# Editing a nanobody against bacterial riboflavin kinase

The target is a bacterial riboflavin kinase, the enzyme that converts riboflavin to flavin mononucleotide. The site is formed mainly by helices and their neighbouring loops.

Target sequence: MHKETKINETMTISGRIQSGVGKGSFFTSLDWVVQQCEDKLGYAPFPGTLNIRVRDEDVPKLQHFLAKTDAELVPEDRSFCAAPVKKVMIKGVPAAVVLPAEDVRIHEDRILEIISPHSFKQSFGLHDGDQISIIGKTTIIKK

Starting nanobody: DVQLQASGGGSVQAGGSLRLSCVASQNIVSTGVMGWYRQVPGSQRERVALIFDDLISYAGSVEGRFTISRDNAKNSIYLQMNNLKPEDSAVYYCRALREQIYWGQGTQVTVSS

Co-folded model of the target and the binder:
Amino acid sequence: MHKETKINETMTISGRIQSGVGKGSFFTSLDWVVQQCEDKLGYAPFPGTLNIRVRDEDVPKLQHFLAKTDAELVPEDRSFCAAPVKKVMIKGVPAAVVLPAEDVRIHEDRILEIISPHSFKQSFGLHDGDQISIIGKTTIIKK
Amino acid sequence: DVQLQASGGGSVQAGGSLRLSCVASQNIVSTGVMGWYRQVPGSQRERVALIFDDLISYAGSVEGRFTISRDNAKNSIYLQMNNLKPEDSAVYYCRALREQIYWGQGTQVTVSS
């Protein structure tokens, strides 16, 4: 009888930085978002999101990469849905992918929205169109 | 650089009204997250209201009494403050957020009992 073996692997997703600041900037300015990021991630987010258009060869990896999240930002206001977050590392800095709670999060876009304690554009001199890599852990079940 | 000019502060008795205005030097009101913050001496600035697209959020202490609005043609946002209370006394700041945070100079609101 074979046991299922869980193997934790590091996976890298790459893409290009894209503009798209509006809704992410509003979201990260809400008091309950800031408080829960401090409680659950260990930092207050820099206002706004880093948006990354995932490169073509990495798009097939996204379902697996995002399958297991690490925490959930739960709104105090019923007008918002819960937002799962996946902890990642970018350029040695902790960050998190924020996913929509609804089934549309990968449905229409290959855009990942990232929060972190720092502005990557300001801290690393990055601009729209620059390539960047996101490192996260995944779990693979092996027979 | 974006410059923000806030105005409309002043003194008013409790129960009164004031309307704050904030004019931006660049076209940021239609594209950025705009908001009002306030600060009393010895405290951190606190969020009062935010507006972006069709999204609006208020601090619980002002909901129902304050209304944020914008006029994209005038590149301006406003804060209508009704039924003012002494605890609303503060310096009020306009904030614009796009890729950076821009702060206006504060305007003093003083509410006397």

All structures and binding effects here come from computation, not experiment. Residues are numbered sequentially along each chain, not by an antibody scheme.

Initially, binder V33 in CDR1 and L50, F52, L55 and S57 in CDR2 surround target F26. The binder's framework R47 forms a salt bridge with target D31. In CDR3, R95 hydrogen-bonds to target S29, L97 and I101 rest on target P47, and E99 pairs with target K121. Each round edits the baseline, the best design so far.

## The F26 helix and the Q122 edge

Round 1 makes L55R and Q100F, a pair predicted to be tolerated, without gain. Arginine keeps leucine's contact with target F26, and phenylalanine lies against target Q122, which glutamine only grazed. Binder E99 loses its salt bridge to target K121, possibly offsetting that packing. The baseline stays.

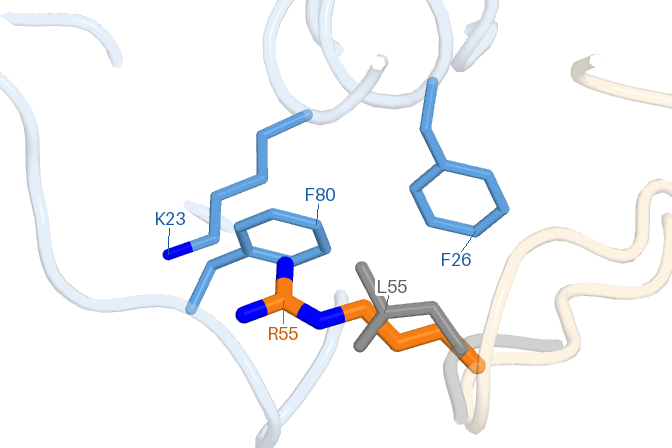
L55R near target K23, F26 and F80, with the old side chain gray, the new one orange and target residues blue. Here and below, any dashes link polar atoms that lie close in one sampled model; the discussion ignores those that don't recur across predictions.

With L50Y, L97D, R98W and Q100L, round 2 gives a far poorer predicted binder and is dropped. No reliable pose emerges. In the baseline, binder L50 touches target F26 and S29, and L97 touches target S25 and P47. Tyrosine may crowd the first patch, or aspartate may bury a charge at the second.

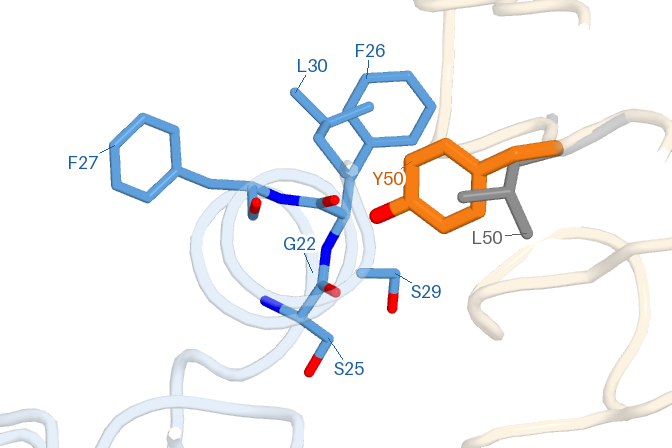
L50Y overlaid on the baseline pose, near target F26, S29 and L30.

Round 3 tries F52P and L55M, and the variant is much less likely to bind, by the model. It cannot be placed with confidence and is set aside. Both original side chains touch target F26, and binder F52 also reaches target G22 and K23. Proline restricts the backbone and might distort CDR2, though its effect is not isolated.

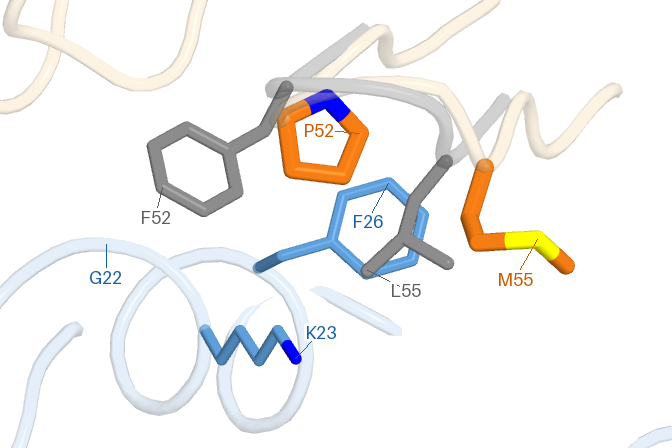
F52P and L55M overlaid on the baseline pose, near target G22, K23 and F26.

L97N, alone in round 4, is predicted to be tolerated. Leucine's packing against target S25 and P47 gives way to a hydrogen bond with the P47 backbone. The even trade suggests that a large hydrophobic side chain is dispensable here. The baseline keeps L97.

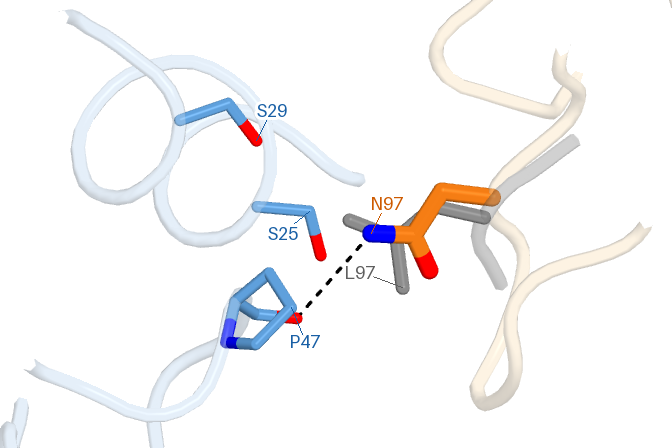
L97N beside target S25, S29 and P47.

Round 5 makes F52S, which is predicted to be advantageous and enters the baseline. Serine still touches target F26 but gives up G22 and K23, and binder E99 loses its salt bridge to target K121. Lost contacts do not explain a gain; perhaps the smaller side chain lets CDR2 settle more comfortably around F26.

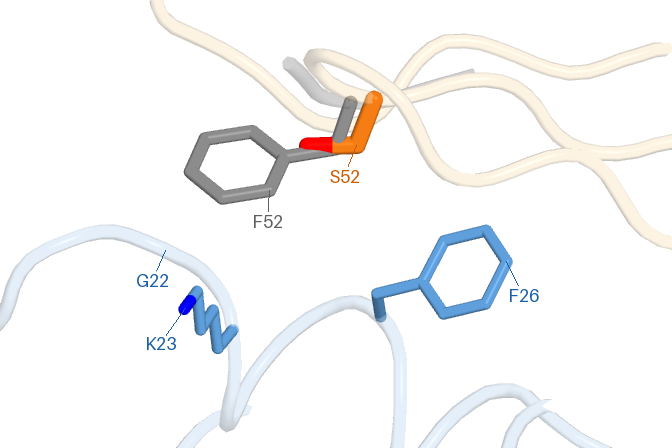
F52S beside target G22, K23 and F26.

## Between S25 and the P47 loop

Round 6 combines V33K, L50T, I56M and I101F, predicted to be severely damaging. The variant has no dependable pose and is discarded. Binder V33 sits against target S25 and F26, where a long, charged lysine may not fit. Disturbing binder L50 on target F26, or I101 on target P47, could also contribute.

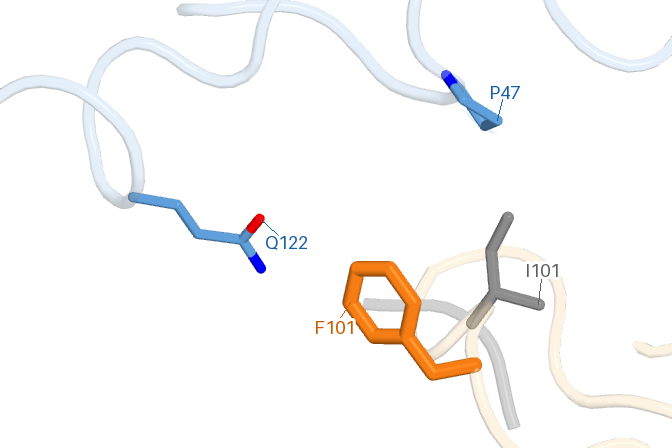
I101F overlaid on the baseline pose, near target P47 and Q122.

V33T and L97A make round 7 a better predicted binder, and both carry forward. Threonine, shaped much like valine, keeps the packing on target S25 and F26 while adding hydrogen bonds to S25 and the F26 backbone. Alanine retains contact with target P47. Elsewhere, binder L55 meets target K23, and binder Q100 meets target Q122. The new hydroxyl plausibly helps, but the edits share the credit.

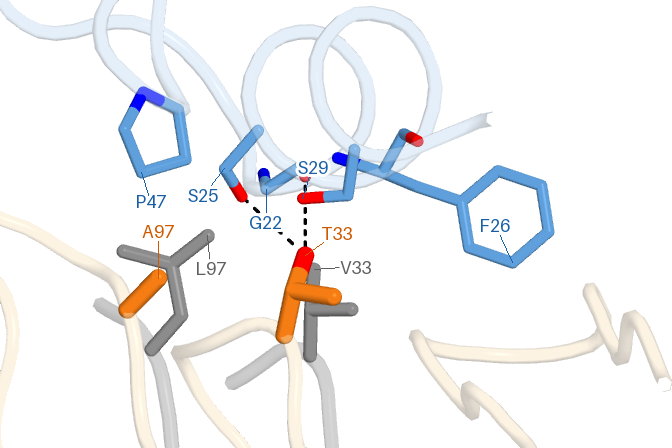
V33T and L97A near target S25, F26 and P47.

Round 8 introduces T31P, I51Y, A97Y and I101L and is far less likely to bind, by the model. Its placement is uncertain, and the baseline stands. Binder T31 and I51 have no persistent target contact, so their replacements might act through loop shape. Tyrosine may also be too bulky where binder A97 meets target P47.

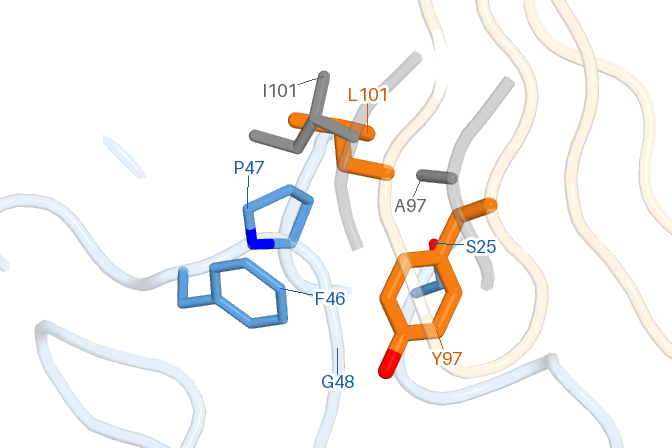
A97Y and I101L near target S25, F46 and P47.

In round 9, L55K, I56W, R98W and I101Y are predicted to be strongly damaging, and none is kept. Binder position 55 loses target K23, and position 101 loses target F46. Meanwhile W98 reaches target V21, the A97 backbone bonds to target S25, and E99 regains target K121. Added contacts evidently do not ensure improvement. Lysine near target K23 may be repelled, and the lost F46 packing may matter.

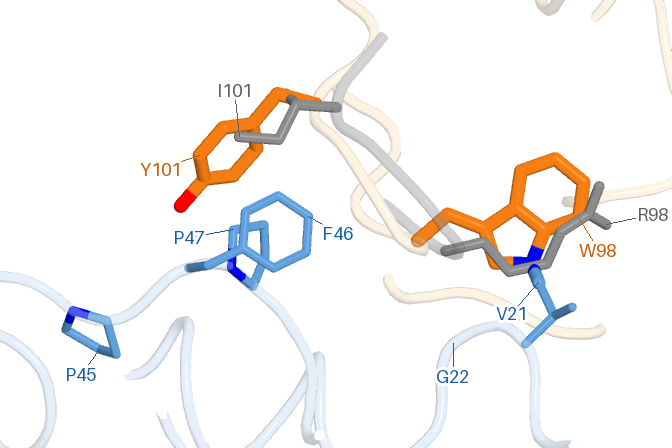
R98W and I101Y near target V21, F46 and P47.

## The K23 and K121 flanks

Round 10 tests D53Y alone, yielding a poorer predicted binder. Aspartate only brushes target K23, and tyrosine merely skims G22 and K23, so packing explains little. Removing a negative charge near the lysine is a plausible cost. D53 stays.

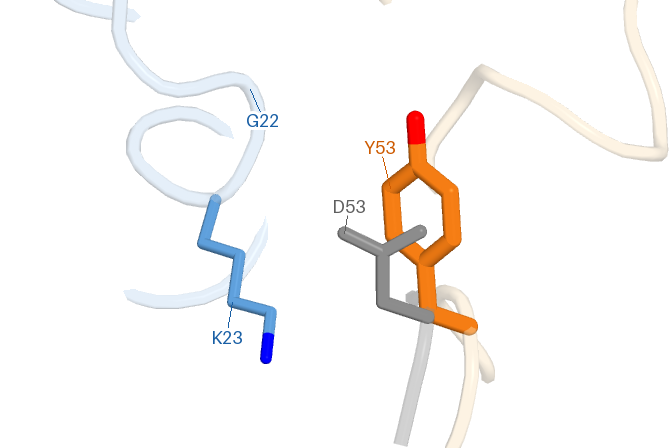
D53Y beside target G22 and K23.

T33S, L50Y, S52N and L55F leave round 11 much less likely to bind, by the model. All four edits alter side chains touching target F26, and no trustworthy pose results. L50Y recurs from round 2, which makes it a suspect without isolating it. The baseline is unchanged.

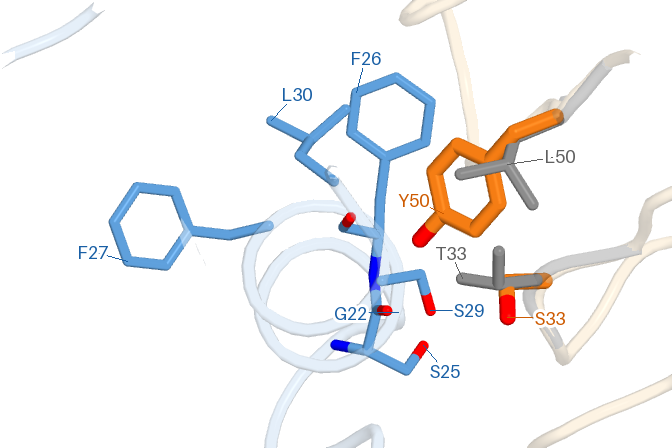
L50Y and T33S overlaid on the baseline pose, near target S25, F26 and S29.

Round 12 brings T31E, R98D, E99D and Q100F, together predicted to be advantageous. Binder D99 forms a salt bridge with target K121, and its backbone hydrogen-bonds to target S119. F100 packs against target Q122 but loses glutamine's hydrogen bond. Binder E31 makes no steady contact, and D98 only grazes target F46 and P47. The added negative charge may suit a site flanked by lysines. All four edits join the baseline.

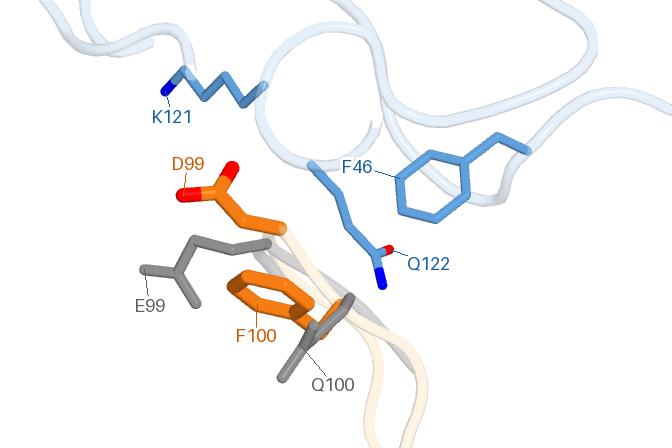
E99D and Q100F near target F46, K121 and Q122.

Round 13, with L50P, D98Y, D99W and I101L, produces a far poorer predicted binder and is not retained. Its pose is unresolved. Tryptophan cannot reproduce the salt bridge from binder D99 to target K121, and proline could deform the binder backbone facing target F26.

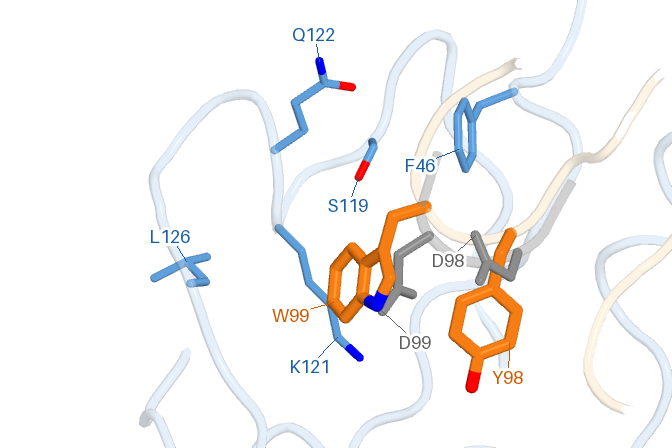
D99W and D98Y overlaid on the baseline pose, near target F46, S119 and K121.

For round 14, I51M, S52L, D53N and L55M are predicted to be damaging, so the baseline holds. Binder L52 and M55 keep their predecessors' contacts, and M51 remains peripheral. In this baseline, D53 forms a salt bridge with target K23, which neutral asparagine loses. That echoes round 10, although renewed bulk at position 52 may also hurt.

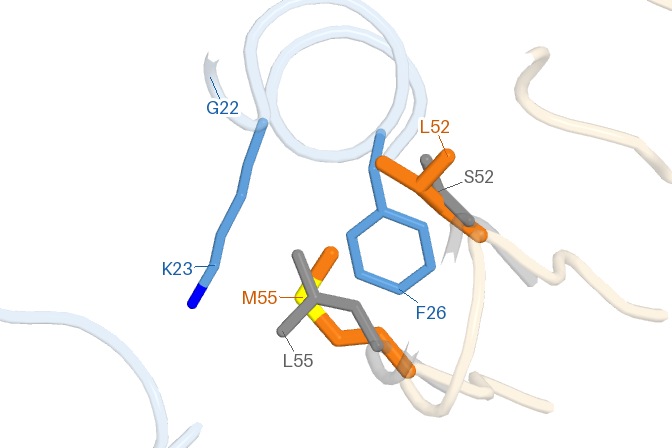
L55M and S52L beside target G22, K23 and F26.

Round 15 applies G32K, I56E, D99N and I101L; the variant is more likely to bind, by the model, and becomes the baseline. Binder N99 gives up the salt bridge to target K121 but keeps the backbone bond to S119. It also lies against target G48, hydrogen-bonds to the T49 backbone and pairs backbone to backbone with P47. Binder L101 leaves target P47, keeps F46 and bonds through its backbone to Q122. Binder K32 and E56 make little or no contact.

Elsewhere, binder D54 forms a salt bridge with target K23 as D53 stops packing there, and binder A97 and D98 engage target S25. A better-seated CDR3 may explain the gain, though no edit is isolated.

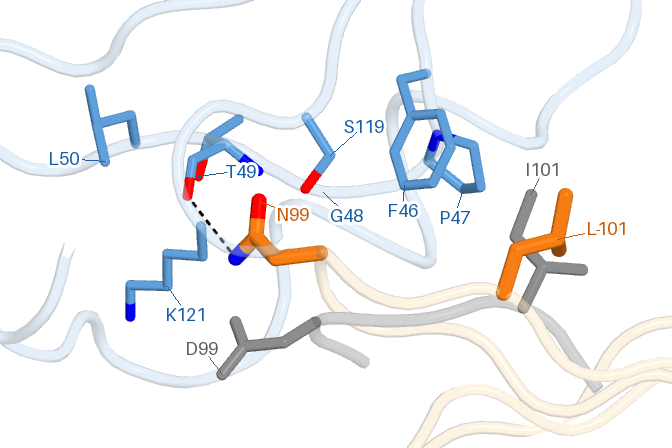
D99N and I101L near target F46, P47, G48, T49 and S119.

## The whole interface

The round 15 design is the best overall, and a far better predicted binder than the start. It carries T31E, G32K, V33T, F52S, I56E, L97A, R98D, E99N, Q100F and I101L.

Final nanobody: DVQLQASGGGSVQAGGSLRLSCVASQNIVSEKTMGWYRQVPGSQRERVALISDDLESYAGSVEGRFTISRDNAKNSIYLQMNNLKPEDSAVYYCRAADNFLYWGQGTQVTVSS

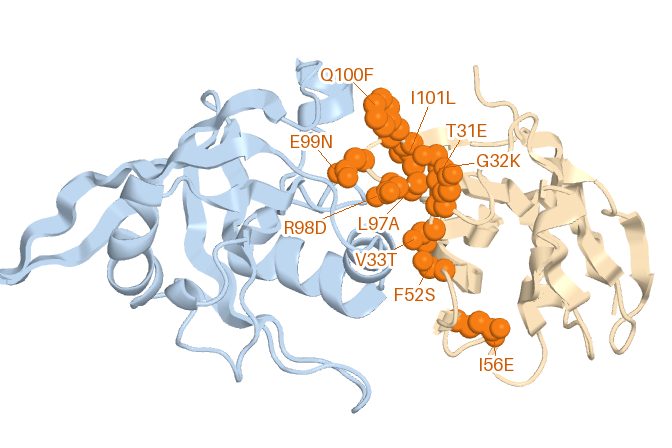
The final complex, with the target pale blue, the binder pale orange and side chains that differ from the start as orange spheres.

The predictions favor surrounding target F26 with modest side chains: leucines at binder positions 50 and 55, serines at 52 and 57, and a hydrogen-bonding threonine at 33. Of these, only S52 is supported by an isolated edit. Around that core, binder R47 pairs with target D31, R95 bonds to target S29, and acidic residues at 53 and 54 suit target K23.

In CDR3, they favor a small residue at 97 against target P47, asparagine or aspartate at 99 near target S119, and an aliphatic residue at 101 on target F46. Either glutamine or phenylalanine at 100 can meet target Q122.

They argue against replacing binder D53 with tyrosine or restoring bulk at 52. More tentatively, since these edits come in groups, they disfavor proline at 50 or 52, tyrosine at 50, lysine at 33, and aromatic rings at 97, 99 or 101.